The target is a PIN domain-containing protein from Rhodobacterales.

Target sequence: MKEPLMPYDETTQPEPPVYIVLDSNILIAEDLCGALQAVGPCRVLNVPHPDELIRVLDGEARISAAFLEMRYDQVVEAALDRALARRGARIVLTMGEDDEIKVAKQGWAMLVRPFTDDMVRGVLPPLVKGA

Starting binder sequence: GELRYAPFRIGPGRTQVFPAEFDEEGRAVIPIPLRLARVFELVAERYGLEVEVEVGEDSATFRMSRETFERLIEVFNRNVEEVYAILEEALRRQ

Predicted complex (target, then binder):
Amino acid sequence: MKEPLMPYDETTQPEPPVYIVLDSNILIAEDLCGALQAVGPCRVLNVPHPDELIRVLDGEARISAAFLEMRYDQVVEAALDRALARRGARIVLTMGEDDEIKVAKQGWAMLVRPFTDDMVRGVLPPLVKGA
Amino acid sequence: GELRYAPFRIGPGRTQVFPAEFDEEGRAVIPIPLRLARVFELVAERYGLEVEVEVGEDSATFRMSRETFERLIEVFNRNVEEVYAILEEALRRQ
Repeated sequence: MKEPLMPYDETTQPEPPVYIVLDSNILIAEDLCGALQAVGPCRVLNVPHPDELIRVLDGEARISAAFLEMRYDQVVEAALDRALARRGARIVLTMGEDDEIKVAKQGWAMLVRPFTDDMVRGVLPPLVKGA
Repeated sequence: GELRYAPFRIGPGRTQVFPAEFDEEGRAVIPIPLRLARVFELVAERYGLEVEVEVGEDSATFRMSRETFERLIEVFNRNVEEVYAILEEALRRQ
């Protein structure tokens, strides 16, 4: 550091990951949001129903992961799989344990309650620099 | 009315969405869980925003003009630290 006369504001940063939490139970959504924010800087959007999610997605170009309290067939019927895939999202179902084989075949993940911070970290996609 | 959503920034990097509908007079109608309703009442009162609140068993229904709805969203956006402190305290007391 030779010349401290320059402005000190260096604001070049990668964009933080954006996560969707789809759960109508505010307490469950809050717990998951807290676990996500404990991993690192991020933007978390809590959405109670698929109808609101579709509108929220119109405003988001990139989604890192979406945690959905939905059955596998419900996600596909709502075309949320396509909408989220278009935005680069890893899909994580928080219910529908019988769907585990279908979920794994799609490359999606499951996060069964109760979940720990380590379990949440384990389902997240790796952070990509420079994105 | 047309179904819309109500996004409120309730902390750094955190947005809570609620359903929103608009009635025949164009007023926003937003059901907010009772755990959060007190925060919204306090914020509306502090910033002089006119809202009608009808308390039910599990939620409170907030009714306000479209202009007030947009102003309320902006208040949350501009006062994130204050809102987050109020919210965090309200949730701890449960």

All structures and binding effects described here are computational predictions, not measurements.

## Variant 1

Q: What happens when the starting binder takes the swap I10L?

A: Predicted binding is improved. Position 10 lies in the binder's first strand, and neither isoleucine nor leucine keeps steady contact with the target, so the contacts do not explain the gain. This variant becomes the parent, the best design so far, on which new swaps are made and judged.

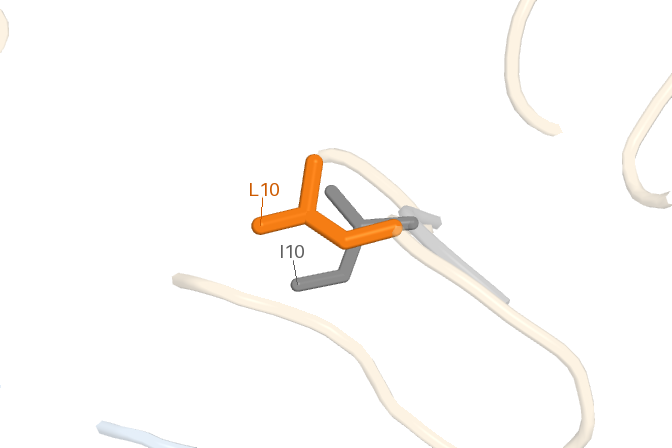
I10L has no target residue near enough to draw; close-ups show the old side chain in gray, the new one in orange and target residues in blue. The close-ups each come from a single predicted structure, whose polar contacts are dashed; the description keeps to bonds found in a majority of the models.

## Variant 2

Q: How does the parent respond to R4A and T15G together?

A: Predicted binding is greatly reduced, and the variant cannot be placed reliably on the target. In the parent, loop residue R4 only grazes target R55, while T15, in the second strand, forms backbone hydrogen bonds with target V44 and N46 and rests against L45. Glycine may loosen this strand pairing, though neither swap is tested alone. Both are dropped.

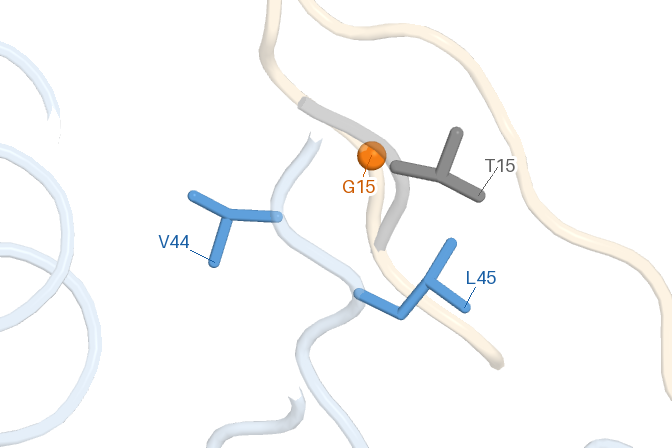
T15G, overlaid on the parent's pose, with target V44 and L45.

## Variant 3

Q: What does Y5L do in the binder's first strand?

A: It is predicted to weaken binding sharply. The parent's tyrosine lies against target E52, R55 and V56, whereas the leucine variant has no dependable bound arrangement. Leucine is still hydrophobic, but probably cannot cover this helical patch as a broad ring does. Y5 stays.

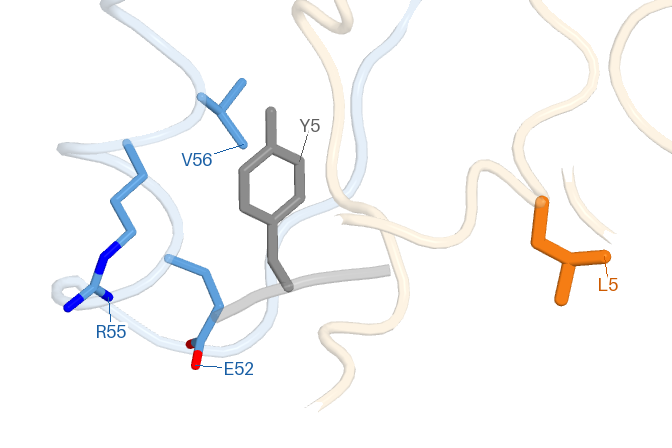
Y5L, superimposed on the parent's pose, with target E52, R55 and V56.

## Variant 4

Q: How does P19A, in the second strand, fare?

A: Predicted binding is much reduced. Binder P19 sits against target E52, and with alanine the binder's placement becomes uncertain. The proline ring may supply both a contact surface and a backbone restraint that alanine lacks. The parent keeps P19.

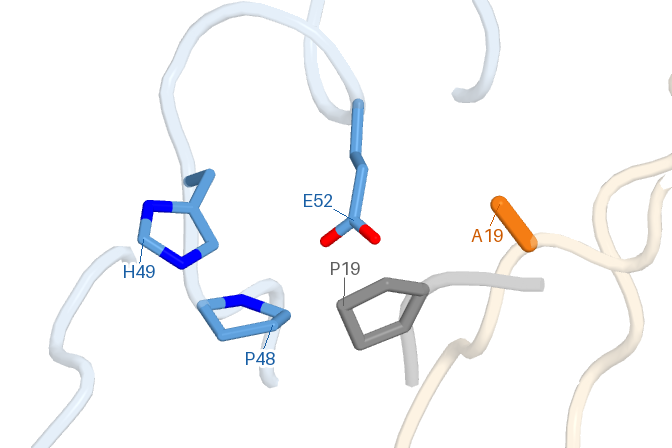
P19A beside target P48, H49 and E52.

## Variant 5

Q: What follows from combining Y5D with G13S?

A: The pair is predicted to weaken binding greatly, and no reliable complex emerges. Aspartate removes the binder's Y5 ring and would bring negative charge near target E52. Binder G13, in a loop, makes a backbone hydrogen bond with target V44, perhaps using a shape that serine adopts less easily. Either swap could be responsible, and neither is kept.

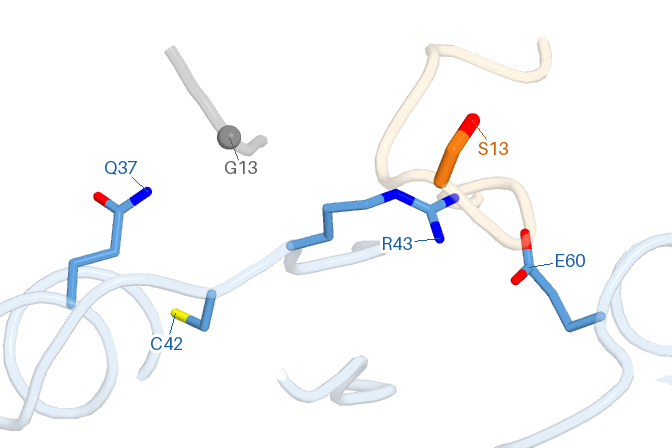
G13S, laid onto the parent's pose, with target Q37, C42, R43 and E60.

## Variant 6

Q: What is the effect of G13I with R35M?

A: Predicted binding is sharply reduced, leaving the binding mode unresolved. Branched isoleucine may distort the loop where binder G13 bonds to the backbone of target V44. R35M also changes a first-helix residue that touches target L27, so the loss cannot be assigned to one swap. The parent stands.

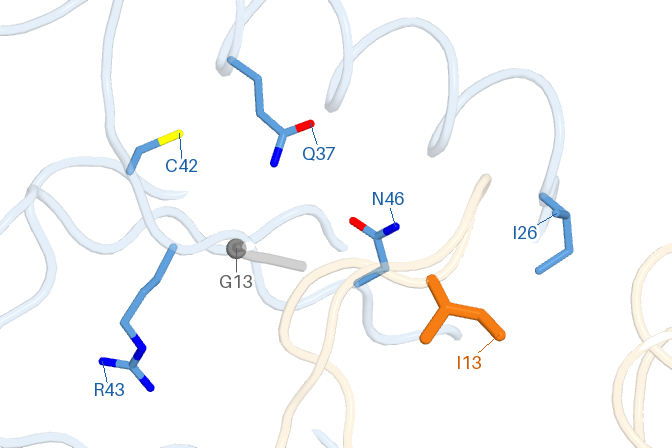
G13I, overlaid on the parent's pose, with target I26, Q37, C42, R43 and N46.

## Variant 7

Q: How does L36K, in the first helix, affect the design?

A: This swap is predicted to weaken binding severely. Binder L36 makes a hydrophobic contact with target I26, and the lysine variant finds no convincing fit. A charged amine is probably a poor partner for that nonpolar side chain. L36 is retained.

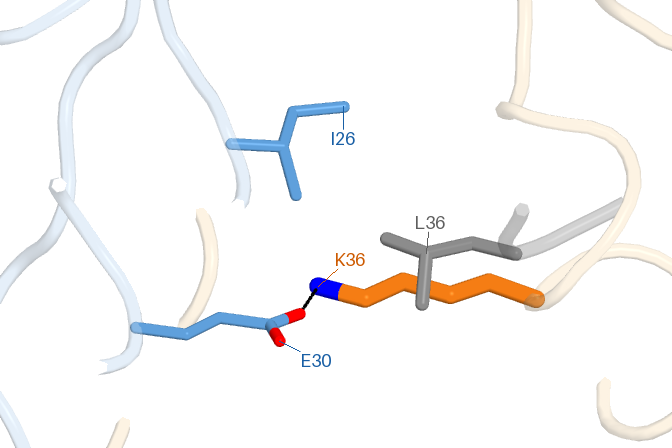
L36K near target I26 and E30.

## Variant 8

Q: What comes of F18W in the second strand?

A: Predicted binding is greatly reduced, with no trustworthy placement of the binder. Its F18 only brushes target E52, so direct contacts explain little. The larger ring might disturb the binder's own packing around this strand. The swap is discarded.

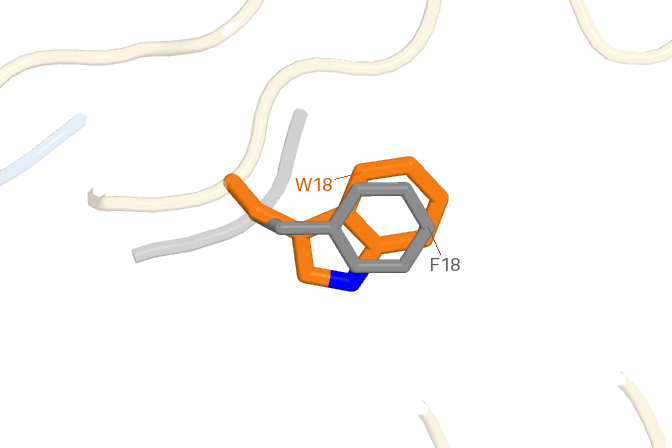
F18W on the parent's pose, with no target residue close enough to draw.

## Variant 9

Q: What does T15Y do to the parent?

A: Predicted binding is reduced by a wide margin, and the bound geometry is uncertain. Binder T15 pairs with the backbone of target V44 and N46 and touches L45. Tyrosine may be too bulky here; taken with the variant carrying T15G, this suggests that a compact, strand-favoring side chain suits the site. T15 stays.

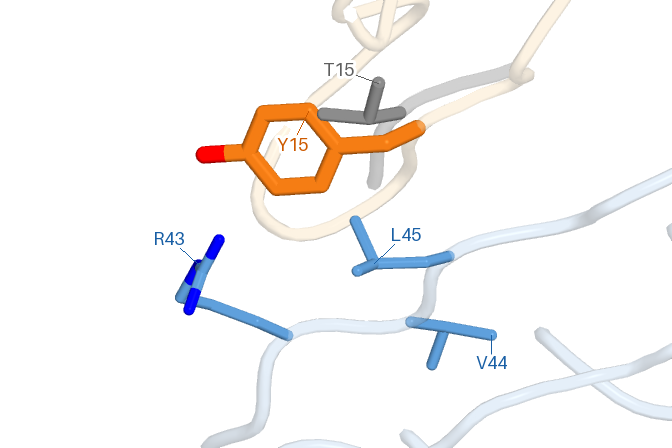
T15Y alongside target R43, V44 and L45.

## Variant 10

Q: How do Q16N and R35F fare as a pair?

A: Together they are predicted to weaken binding greatly, and no clear docking arrangement remains. Binder Q16, in the second strand, hydrogen-bonds to target N46, which the shorter asparagine may not reach. At binder position 35, a rigid ring might fit awkwardly against target L27. The effects cannot be separated, and both swaps are dropped.

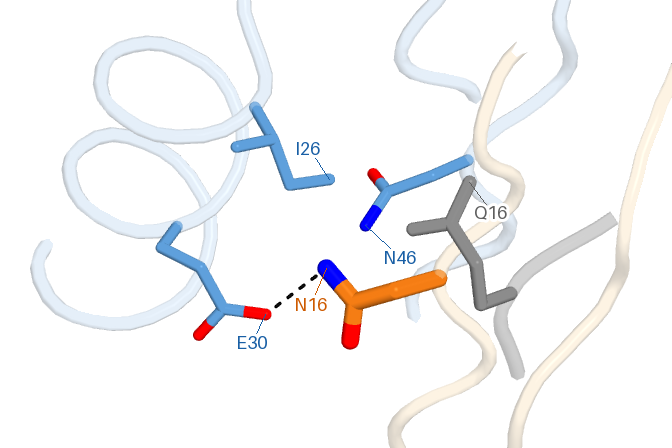
Q16N with target I26, E30 and N46.

## Variant 11

Q: What happens when F18I accompanies R35M?

A: Predicted binding is much reduced, and the variant has no well-defined position on the target. In the parent, F18 skims target E52 and R35 leans on target L27. Both variants carrying R35M fare poorly, but each has another swap that could account for the loss. The parent is kept.

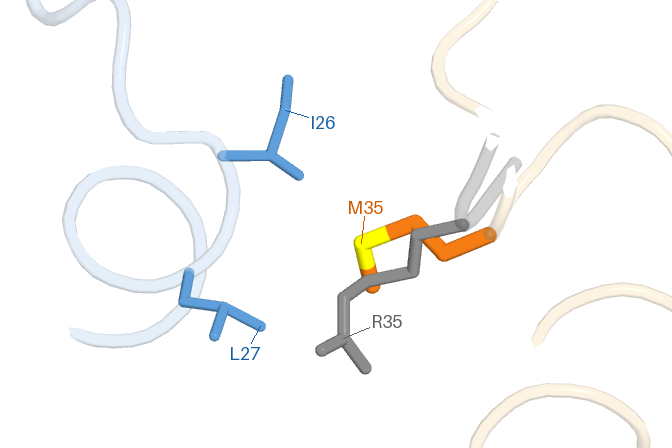
R35M, superimposed on the parent's pose, with target I26 and L27.

## Variant 12

Q: What does R35L do on its own?

A: It is predicted to strengthen binding. Arginine contacts target L27, whereas leucine nestles against both I26 and L27. A compact, uncharged side chain probably matches this hydrophobic patch better. Methionine and phenylalanine are also nonpolar, but their losses could reflect either their shapes or their companion swaps. R35L joins I10L in the new parent.

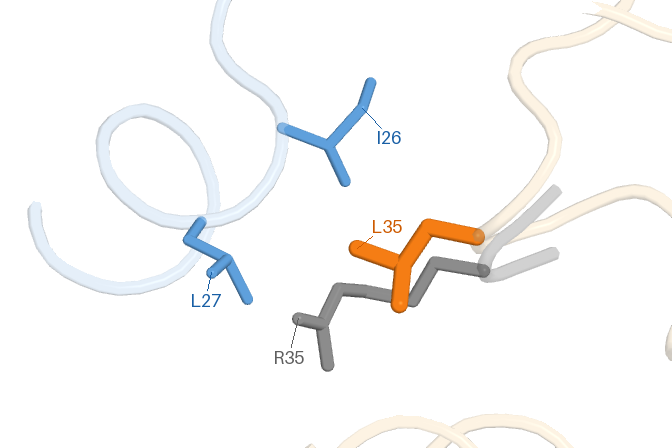
R35L beside target I26 and L27.

## Variant 13

Q: What is the result of Y5K plus Q16H?

A: Predicted binding is greatly reduced, despite new hydrogen bonds. Binder K5 still touches target R55 and V56 and bonds to the R55 backbone, but loses E52. Binder H16 bonds to target E30 and N46, where this parent's Q16 makes only glancing contacts.

Elsewhere, binder R4 no longer sits near the like charge of target R55, and binder V17 loses its packing against target V47 and P48. Lost packing may outweigh the polar gains, though neither swap is isolated. Both are rejected.

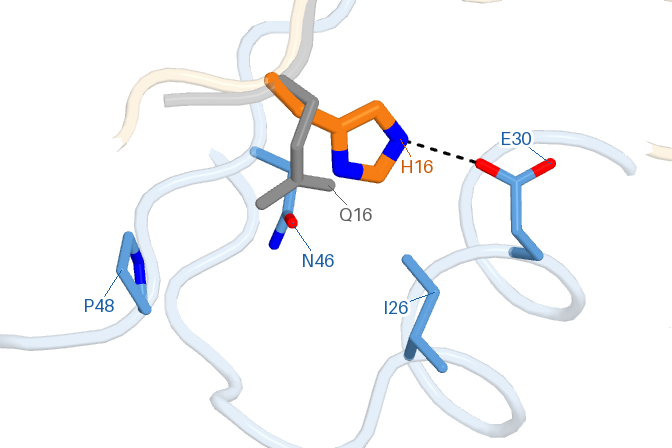
Q16H among target I26, E30, N46 and P48.

## Variant 14

Q: How does R14Q, in the second strand, compare with the parent?

A: Predicted binding is essentially unchanged. Binder R14 forms a salt bridge with target E30, lies against C33 and Q37, and hydrogen-bonds to Q37. Glutamine loses Q37 but keeps C33 and hydrogen-bonds to E30, while binder Q94 gains contact with target L27. These changes may roughly cancel. The parent keeps R14.

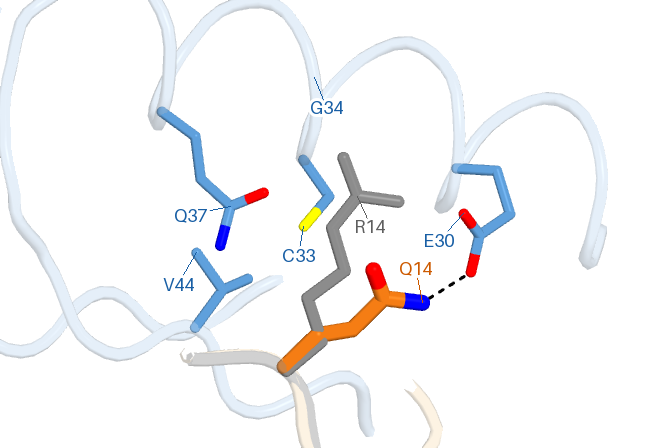
R14Q with target E30, C33, G34, Q37 and V44.

## Variant 15

Q: What does the loop swap P12S bring?

A: It is predicted to weaken binding sharply, and the complex cannot be modelled with confidence. The backbone of binder P12 hydrogen-bonds to target Q37. Serine could in principle do the same, so proline's value may lie in holding the loop in shape. P12 remains.

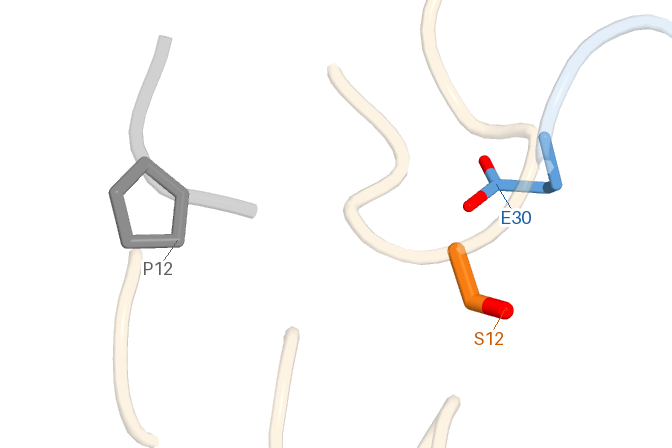
P12S, laid onto the parent's pose, with target E30.

## Variant 16

Q: What happens with V43I and E88Q together?

A: Predicted binding is improved. Binder position 43, in the first helix, has no lasting target contact with either side chain. In the third helix, Q88 just reaches target E30, where E88 has no steady contact, and binder Q94 now settles against target L27. Removing a negative charge near target E30 may help, as may altered packing within the binder, but neither swap can take sole credit. Both enter the parent.

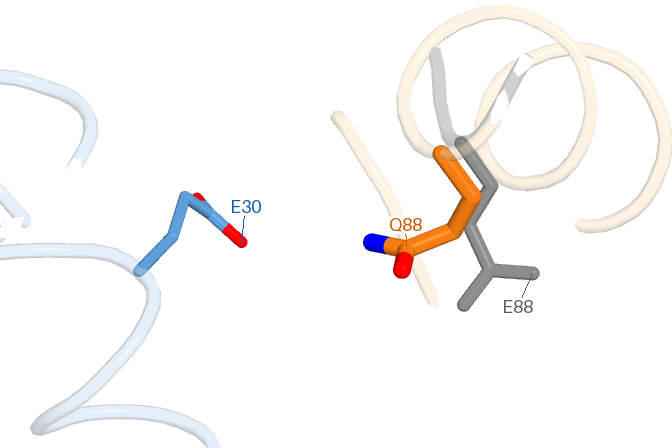
E88Q near target E30.

## Variant 17

Q: How does V17Y, in the second strand, turn out?

A: Predicted binding is reduced. Valine fits against target V47, P48, E52 and V56. Tyrosine keeps the backbone bond to target N46 and the V56 contact, but trades the rest for L45. Binder Y5 also loses target V56, and binder T15 loses target L45, suggesting that the large ring displaces its neighbors. V17 stays.

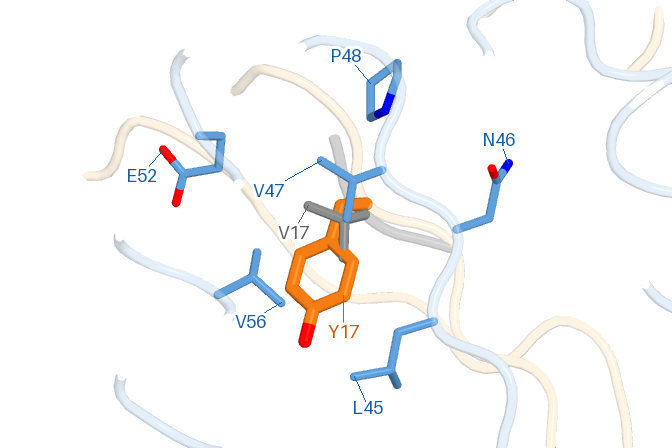
V17Y with target L45, N46, V47, P48, E52 and V56.

## Variant 18

Q: What is the effect of P19R?

A: The swap is predicted to weaken binding. Arginine replaces proline's packing against target E52 with salt bridges to D51 and E52, while binder V17 loses contact with target P48. As with P19A, giving up proline may unsettle the strand, and the exposed charge pairs apparently do not compensate. The parent is retained.

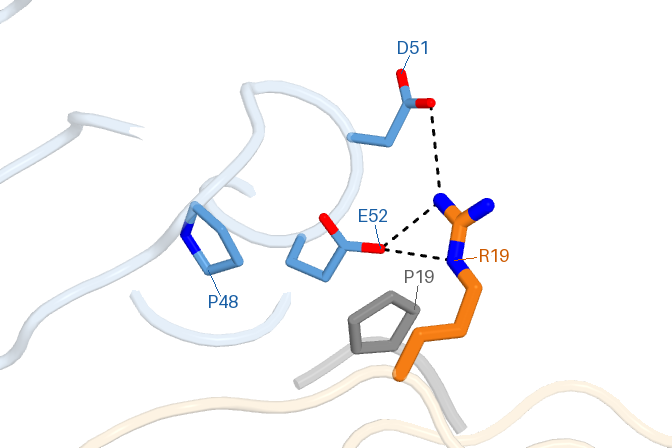
P19R beside target P48, D51 and E52.

## The final design

The best design overall is variant 16, carrying I10L, R35L, V43I and E88Q. Its predicted binding is greatly improved over the start, and its interface is modelled with confidence.

Final binder sequence: GELRYAPFRLGPGRTQVFPAEFDEEGRAVIPIPLLLARVFELIAERYGLEVEVEVGEDSATFRMSRETFERLIEVFNRNVEEVYAILQEALRRQ

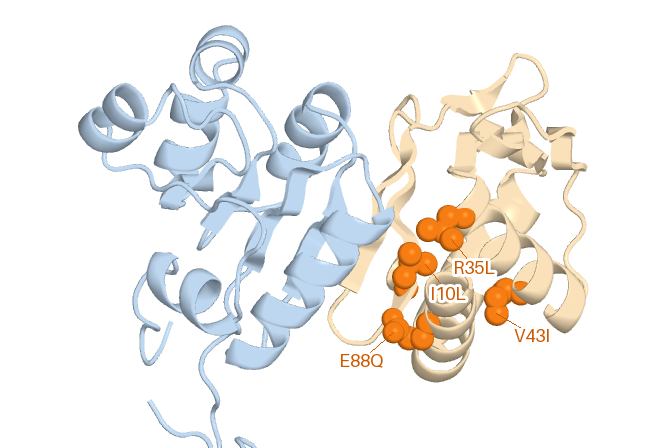
The whole final complex, with the target in pale blue, the binder in pale orange and side chains that differ from the start as orange spheres.

## What this target wants

The predictions favor a binder that pairs its backbone with target V44 and N46 through G13, T15 and V17. Compact side chains suit this strand: threonine at 15 against target L45, and valine at 17 against target V47, P48, E52 and V56. Prolines at binder positions 12 and 19 and phenylalanine at 18 are preferred, possibly for shape, while position 14 accepts arginine or glutamine as a partner for target E30.

Around the strand, the predictions favor tyrosine at binder position 5 against target R55 and V56, and leucines at 35 and 36 on the hydrophobic patch formed by target I26 and L27. Binder L91 and Q94 add contacts with target E30 and L27, respectively. Binder L10 and the combination of I43 and Q88 are also favored, despite little direct contact.

The changes to avoid are bulky rings at binder positions 15 and 17, lysine at 36, and replacement of Y5, F18, P12, P19 or, less certainly, G13. In these models, extra hydrogen bonds or salt bridges do not pay when packing around binder V17 is lost.